# A nanobody against the I53–D56 strand of SRP19

The target is the signal recognition particle 19 kDa protein (SRP19) from Thermoprotei.

Target sequence: MRNTQQRKIIIWPVYFDSRYPRKGGRRAPLSFSVENPSLDLIAKAARASGLKIIIDENSKHPKTWFDSKGRIIVYTDLKKSEVIKRIGRELRNICRKERKK

Starting nanobody (VHH): QVQLVESGGGLVQAGDSLTLSCAASGRTSSIATMGWFRQHPGKEREFVASIVLEFDETYYADSVKGRFTISRDDVKNMVYLQMNSLKPEDTAVYYCAALLEYIYTPDSSKYDYWGQGTQVTVSS

Predicted structure:
């Protein structure tokens, strides 16, 4: 079954980048952020939270002149703030496992 | 464990239309993204079009936008490339390719499964 009425929510890796203040593009709290997160890491976290996503490796932000990392397109009825929280929680879980290893 | 077979290539004249088909077999339920690439003589494969199957999201190279349309038939496990207003510079071997992830990328090295290719020749 295809759900074409779900919202498309755009998620950029900078939303979870602990190097930036919120005014600089971060949207997740620092406790849900990591340093310079890759697109693959964000995608892994999104899948782990049960979100339906497309990984878009080619899109560049119109106003960014630095290396663009692409973006994630999330298909959901959730609000964007909830999507960010779920991804951030899974990012933290992934980082805890990597540190213990 | 996924097999892809292209068909529908041939010799046509500039301005003609042509439809390429890609039949998928094997573990087709694992396929998340299908794409078309083409290879001009002596050049690397270049992205033409792709479709992310669950979402019906389509992507096109700028050089084919408005002329080519990618579509699919889930019942037959087929993906199609409708090519309209063909030009001599569209002459190439066209490859069907597949990914097991919901990804848009023009990078051919990211695709896991490939067909054998079908020749399209457009004479002026």
């Amino acid at each position: 079954m295809r759900n074409t009425q779900q919202r498309k929510i755009i998620i950029w890796p900078v939303y979870f980048d602990s190097r930036y203040p919120r005014k600089g593009g971060r949207r997740a709290p620092l406790s849900f952020s990591v340093e310079n997160p890759s697109l693959d890491l964000i995608a892994k976290a999104a899948r782990a939270s049960g979100l339906k996503i497309i990984i878009d490796e080619n899109s560049k932000h119109p106003k960014t002149w630095f290396d663009s990392k692409g973006r994630i397109i999330v298909y959901t009825d959730l609000k964007k703030s909830e999507v960010i929280k779920r991804i951030g929680r899974e990012l933290r879980n992934i980082c805890r496992k990597e540190r213990k290893k | 464990q996924v097999q892809l077979v292209e068909s529908g290539g041939g010799l046509v004249q500039a301005g003609d239309s042509l439809t390429l088909s890609c039949a998928a077999s094997g573990r087709t339920s694992s396929i998340a993204t299908m794409g078309w690439f083409r290879q001009h003589p002596g050049k690397e494969r270049e992205f033409v079009a792709s479709i992310v199957l669950e979402f019906d999201e389509t992507y096109y190279a700028d050089s084919v936008k408005g002329r080519f349309t990618i579509s699919r038939d889930d019942v037959k496990n087929m993906v199609y490339l409708q090519m309209n207003s063909l030009k001599p510079e569209d002459t190439a071997v066209y490859y069907c390719a597949a990914l097991l992830e919901y990804i848009y990328t023009p990078d051919s090295s990211k695709y896991d499964y490939w067909g054998q290719g079908t020749q399209v020749t457009v004479s002026s």

All structures here are predicted, and every binding outcome is computed from them rather than measured. Numbering runs sequentially along each chain, not by an antibody scheme.

The starting design lays CDR3 along a target strand, with Y102 and Y104 making backbone hydrogen bonds to target I55, and Y104 another to target E57. Binder T105 and K110 also engage target E57. From CDR2, V52 and F55 rest against target I54. Binder E54, E57 and E101 form salt bridges with target K52, K8 and R47, respectively.

Each mutant is built on the working design, the best so far, and compared with it. Swaps carry forward only where stated.

## CDR2 and CDR3 around target I54 and I55

The first mutant combines F55->Y and Y102->F. Binder F55 lies against target K52, I53, I54 and Y75, while Y102 touches target I54 and pairs with the I55 backbone. Predicted binding is weaker. No reliable pose emerges, and the effect of adding one hydroxyl cannot be separated from that of removing the other.

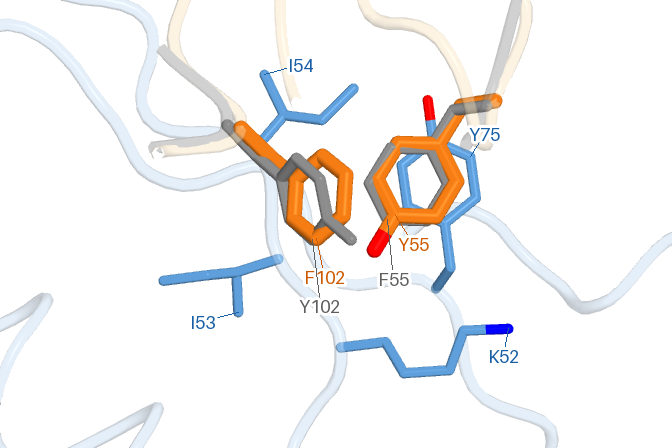
F55->Y and Y102->F near target K52, I53, I54 and Y75, with old side chains gray, new ones orange and target residues blue. Here and below, any dashes link polar atoms that lie close in one sampled model; the description keeps to bonds found in a majority of the models.

I103->R replaces a CDR3 side chain that rests on target I55 and E57. The mutant is predicted to bind more tightly and becomes the working design. Arginine keeps the I55 contact and forms salt bridges with target D40 and E57, although binder P106 loses touch with target N58. Its long aliphatic stem probably stands in for isoleucine while its positive tip satisfies the acids nearby.

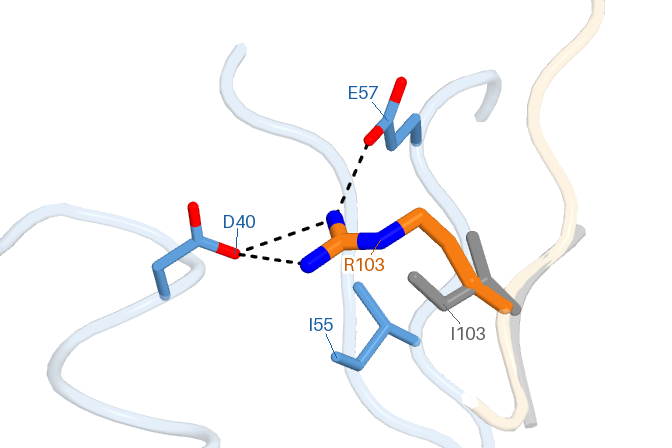
I103->R with target D40, I55 and E57.

F55->I removes the CDR2 ring that covers target K52, I53, I54 and Y75. The swap is predicted to impair binding. Isoleucine retains all of those neighbors except I53, suggesting that a shorter, branched side chain fits this surface less well.

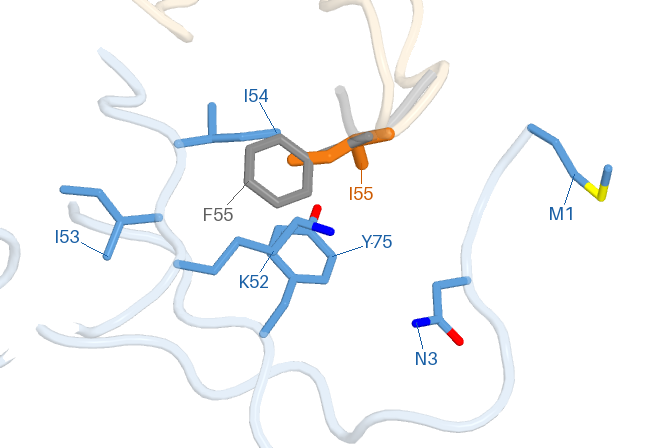
F55->I beside target K52, I53, I54 and Y75.

In R103->Y, a phenol replaces the arginine that bridges target D40 and E57 and touches I55. Predicted binding is much weaker, and the nanobody cannot be placed with confidence. Tyrosine cannot form the salt bridges, and its rigid ring may fit poorly here.

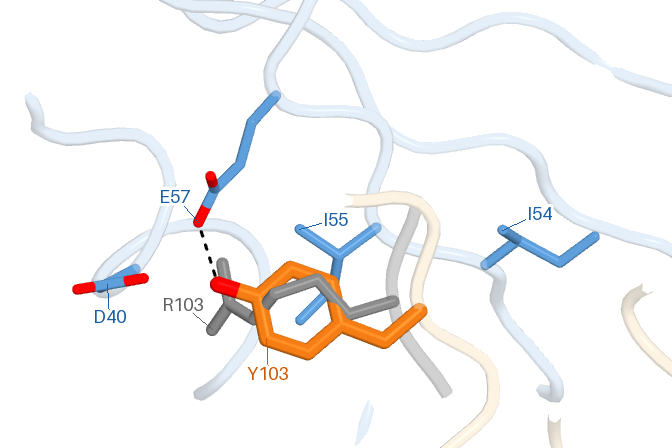
R103->Y with target D40, I54, I55 and E57.

Binder V52 makes a hydrophobic contact with target I54, and V52->D puts an acid in its place. This mutant is predicted to bind more weakly. Aspartate still touches I54, while binder F55 loses target I53. A likely cost is stripping water from a carboxylate to set it against hydrocarbon.

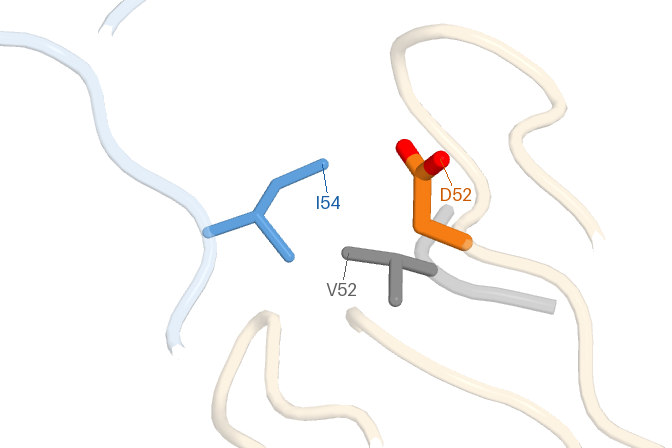
V52->D next to target I54.

T105->H changes a CDR3 residue that nestles against target E57 and hydrogen-bonds to it. The swap is predicted to impair binding severely. With no dependable pose to inspect, one can only suspect that the imidazole is too bulky for a spot that accommodates threonine.

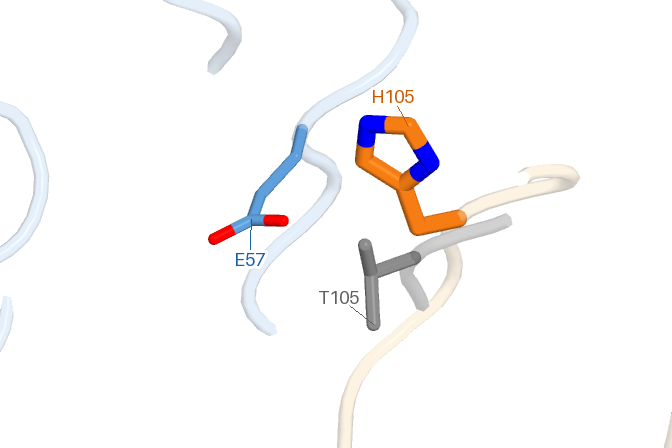
T105->H next to target E57.

R103->S shortens the side chain that spans target D40, I55 and E57. The mutant is predicted to bind far more weakly, and its placement is uncertain. Serine presumably supplies neither the charge of arginine nor the nonpolar surface of the original isoleucine.

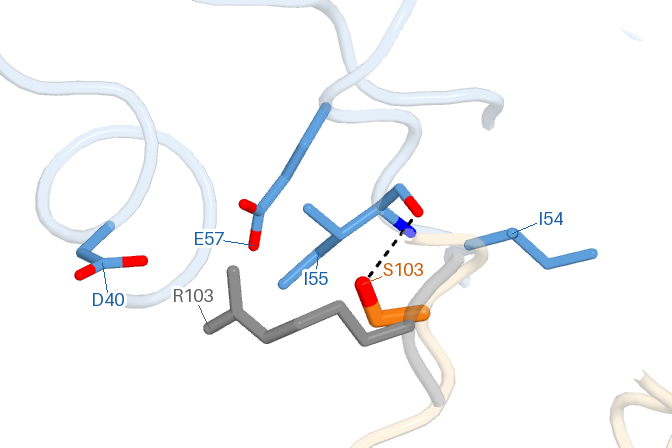
R103->S among target D40, I54, I55 and E57.

F55->R brings a charge to the position that contacts target K52, I53, I54 and Y75. Predicted binding is far weaker, with no convincing arrangement of the complex. The patch is largely nonpolar, and target K52 may also repel the arginine.

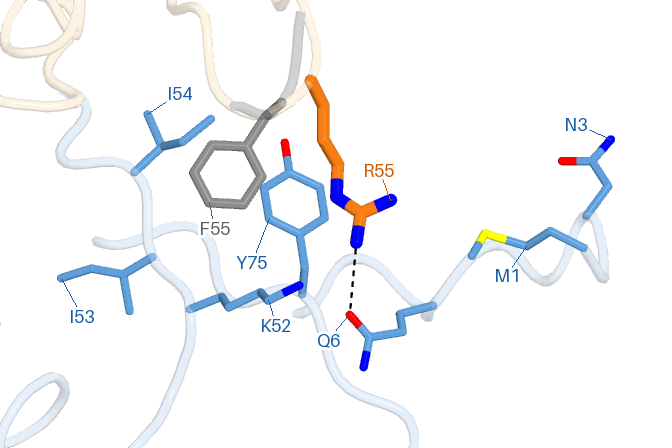
F55->R with target residues including K52, I53, I54 and Y75.

F55->S puts a small polar group where the ring meets those same target residues. It is predicted to impair binding. Serine reaches only target Y75, so the likely penalty is lost packing over K52, I53 and I54.

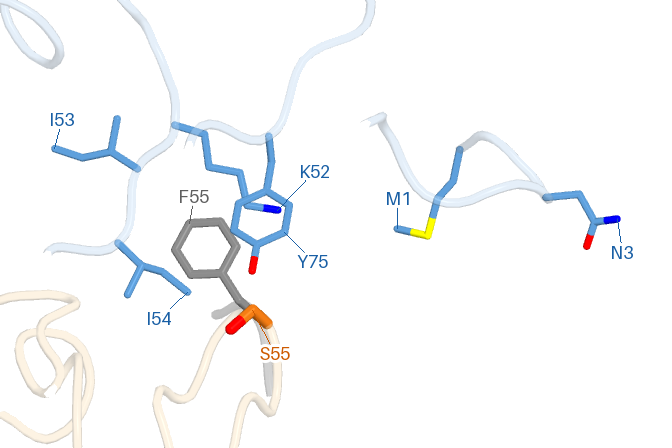
F55->S near target K52, I53, I54 and Y75.

R103->H exchanges the arginine that pairs with target D40 and E57, and leans on I55, for an imidazole. Predicted binding is much weaker, and no trustworthy pose results. Histidine is shorter and mostly neutral, so it is unlikely to bridge the acids.

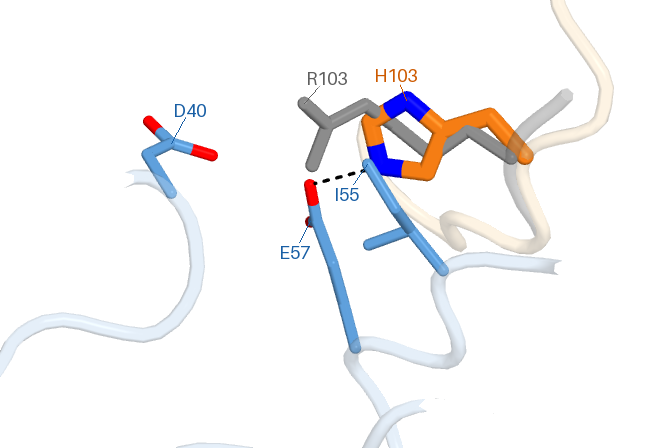
R103->H with target D40, I55 and E57.

## Around target E57 and I73

K110->Y alters a binder lysine that forms a salt bridge with target E57. The mutant is predicted to bind more weakly. Tyrosine touches E57 and hydrogen-bonds to it, and target N58 gains a hydrogen bond from binder Y104 and a contact with P106. These additions apparently do not repay the lost charge pair.

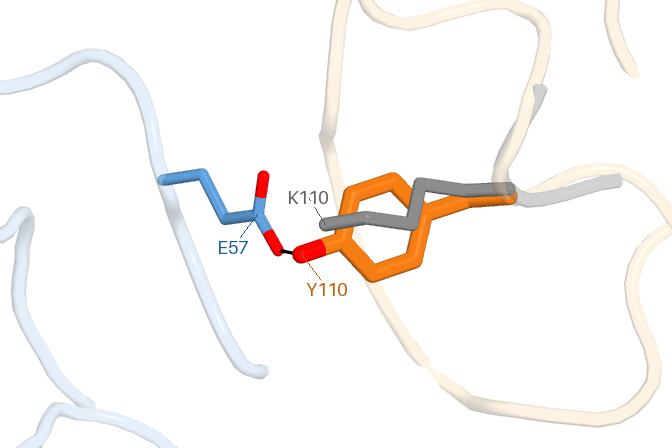
K110->Y beside target E57.

Y59->W and T105->E come together. Binder Y59 only grazes target I54 and I73, whereas T105 hydrogen-bonds to target E57. Predicted binding is weaker. Tryptophan settles onto I54 and I73, but the new glutamate sits close to the like charge of target E57. Binder R103 loses its bridge to D40, Y104 its backbone bond to E57, and F55 its contact with I53. Repulsion is a plausible cause, though neither swap is tested alone.

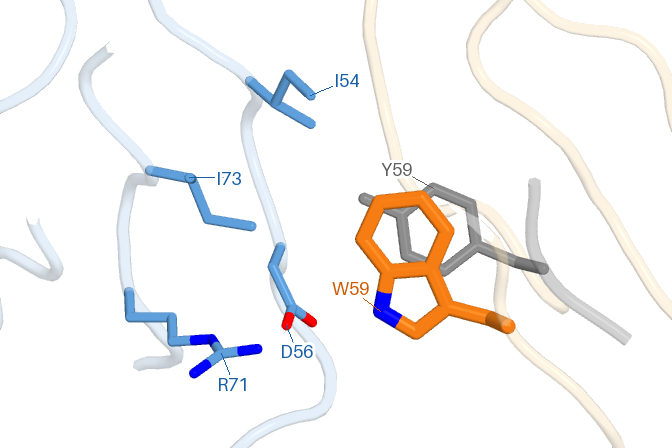
Y59->W with target I54, D56, R71 and I73.

## Along the target from K52 to N58

Y102->N removes a CDR3 ring that lies on target I54, at a position backbone-paired with target I55. The swap is predicted to improve binding and joins R103 in the working design. Asparagine preserves both interactions and adds a hydrogen bond to the backbone of target I53, which binder F55 stops touching. The short amide probably helps by extending the hydrogen bonding along the strand.

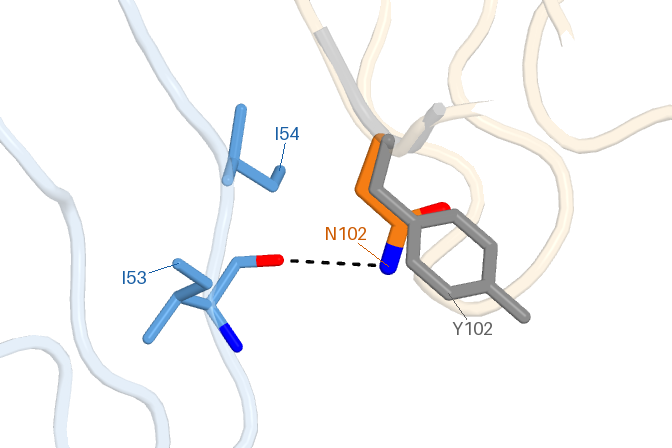
Y102->N alongside target I53 and I54.

F55->W enlarges the ring that now contacts target K52, I54 and Y75. This mutant is predicted to bind more weakly. Tryptophan keeps those partners and regains target I53, so the contacts do not explain the result.

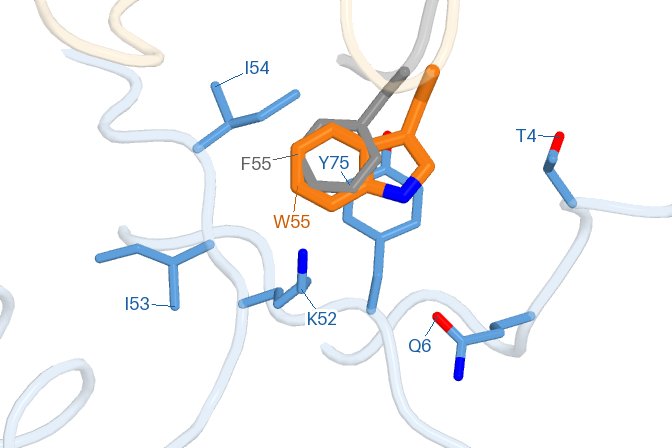
F55->W with target residues including K52, I53, I54 and Y75.

The next mutant pairs F55->L with E101->M. Binder F55 sits on target K52, I54 and Y75, while E101 by now only brushes target R47 and I55. Predicted binding is much weaker. Both new residues keep the same neighbors, and binder E54 gains a contact with target K52, leaving the drop unexplained by contacts. Loss of the ring, of longer-range attraction to R47, or of both could contribute.

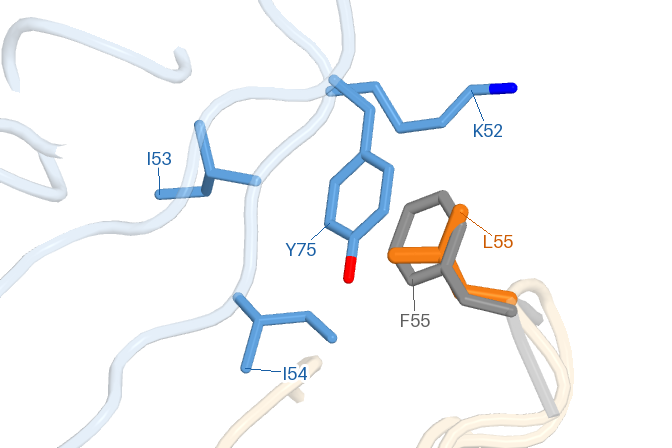
F55->L beside target K52, I53, I54 and Y75.

E54->I changes a CDR2 glutamate that at this stage has only marginal contact with target K52. It is predicted to impair binding. The isoleucine finds no consistent partner on the target. The acid may offer a useful attraction to K52 even without a close salt bridge.

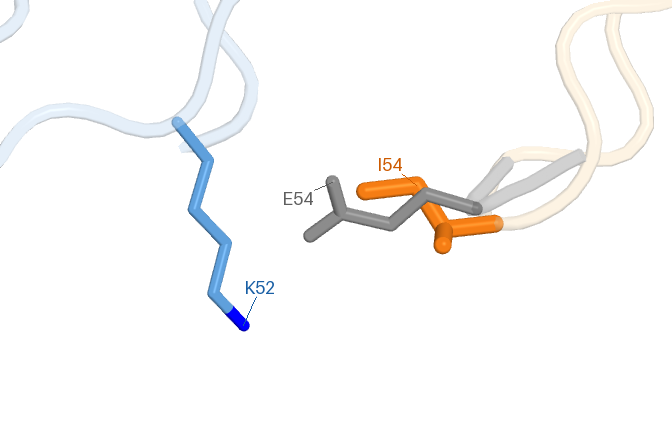
E54->I near target K52.

N102->I and R103->N change adjacent CDR3 residues, the first bonded to the backbone of target I53 and I55, the second bridging target D40 and E57. The mutant is predicted to bind far more weakly and yields no reliable pose. Isoleucine has no side-chain amide and asparagine no charge, but their separate effects are unknown.

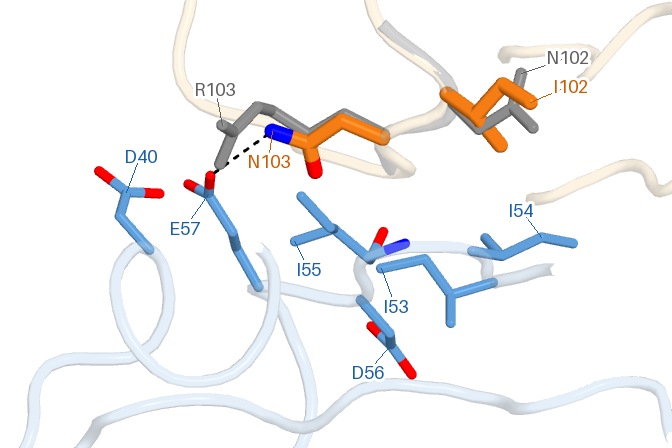
N102->I and R103->N with target D40 and I53 through E57.

Y104->L and P106->L also fall in CDR3. Besides its backbone bonds, Y104 touches target D56 and N58 and hydrogen-bonds to N58, which P106 again contacts in the working design. Predicted binding is stronger, and both swaps are kept. L104 retains the backbone bonds to target I55 and E57 and lies against I54 and D56, giving up N58. L106 touches N58, as binder Y59 now does. Fuller hydrophobic cover of target I54 may be the benefit, although neither leucine can be credited alone.

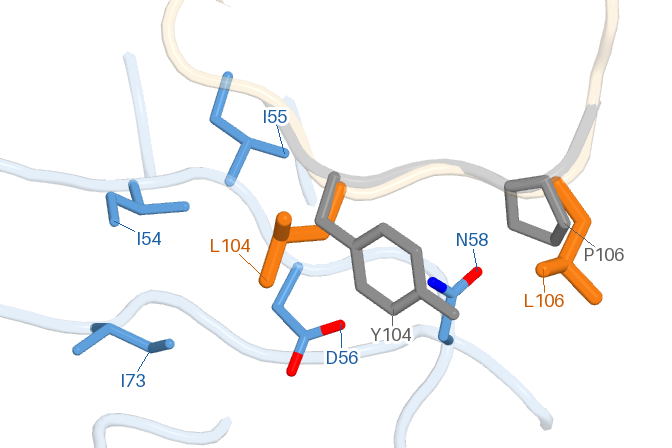
Y104->L and P106->L with target I54, I55, D56, N58 and I73.

F55->I recurs on this new background, where the phenyl ring meets target K52, I54 and Y75. The mutant is predicted to bind more weakly. Isoleucine touches the same residues, while binder Y59 loses target N58. Since F55 no longer contacts I53 here, side-chain shape seems a better explanation than that contact for both isoleucine results.

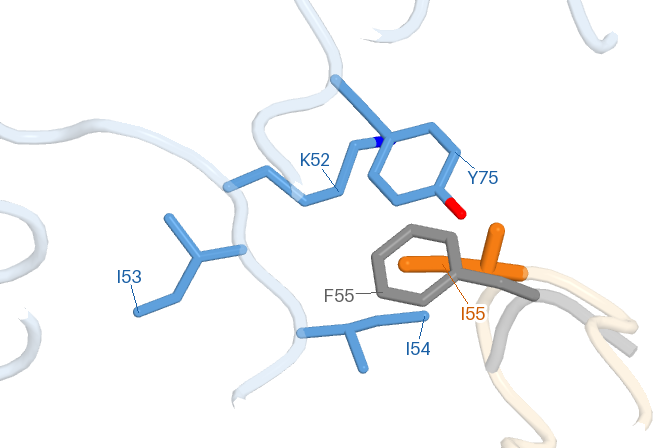
F55->I against target K52, I53, I54 and Y75.

## The whole interface

The best design carries Y102->N, I103->R, Y104->L and P106->L, and is predicted to bind much more tightly than the start, with a confidently modelled interface.

Final sequence: QVQLVESGGGLVQAGDSLTLSCAASGRTSSIATMGWFRQHPGKEREFVASIVLEFDETYYADSVKGRFTISRDDVKNMVYLQMNSLKPEDTAVYYCAALLENRLTLDSSKYDYWGQGTQVTVSS

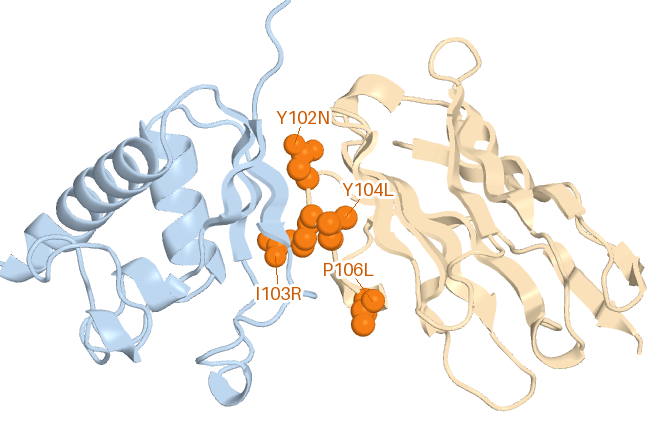
The final complex, with the target pale blue, the binder pale orange and side chains that differ from the start as orange spheres.

The predictions favor a CDR3 that pairs its backbone with target I55 and E57 through binder positions 102 and 104. Asparagine at 102 adds a bond to the target I53 backbone, and leucines at 104 and 106 are favored as a pair. The acidic patch at target D40 and E57 is best met by long, positive side chains, R103 and K110, with the small, neutral T105 alongside.

In CDR2, the predictions favor nonpolar V52 against target I54 and phenylalanine at 55 across target K52, I54 and Y75. Glutamate is preferred to isoleucine at binder 54. Binder E57 links to target K8 and Y75, although no swap tests its importance.

The changes to avoid, by these predictions, are charges against the I54 patch, smaller or larger replacements for F55, loss of the positive charge at 103 or 110, and a bulky ring or probably an acid at 105. Extra contacts alone do not assure stronger predicted binding, as W55 and Y110 show.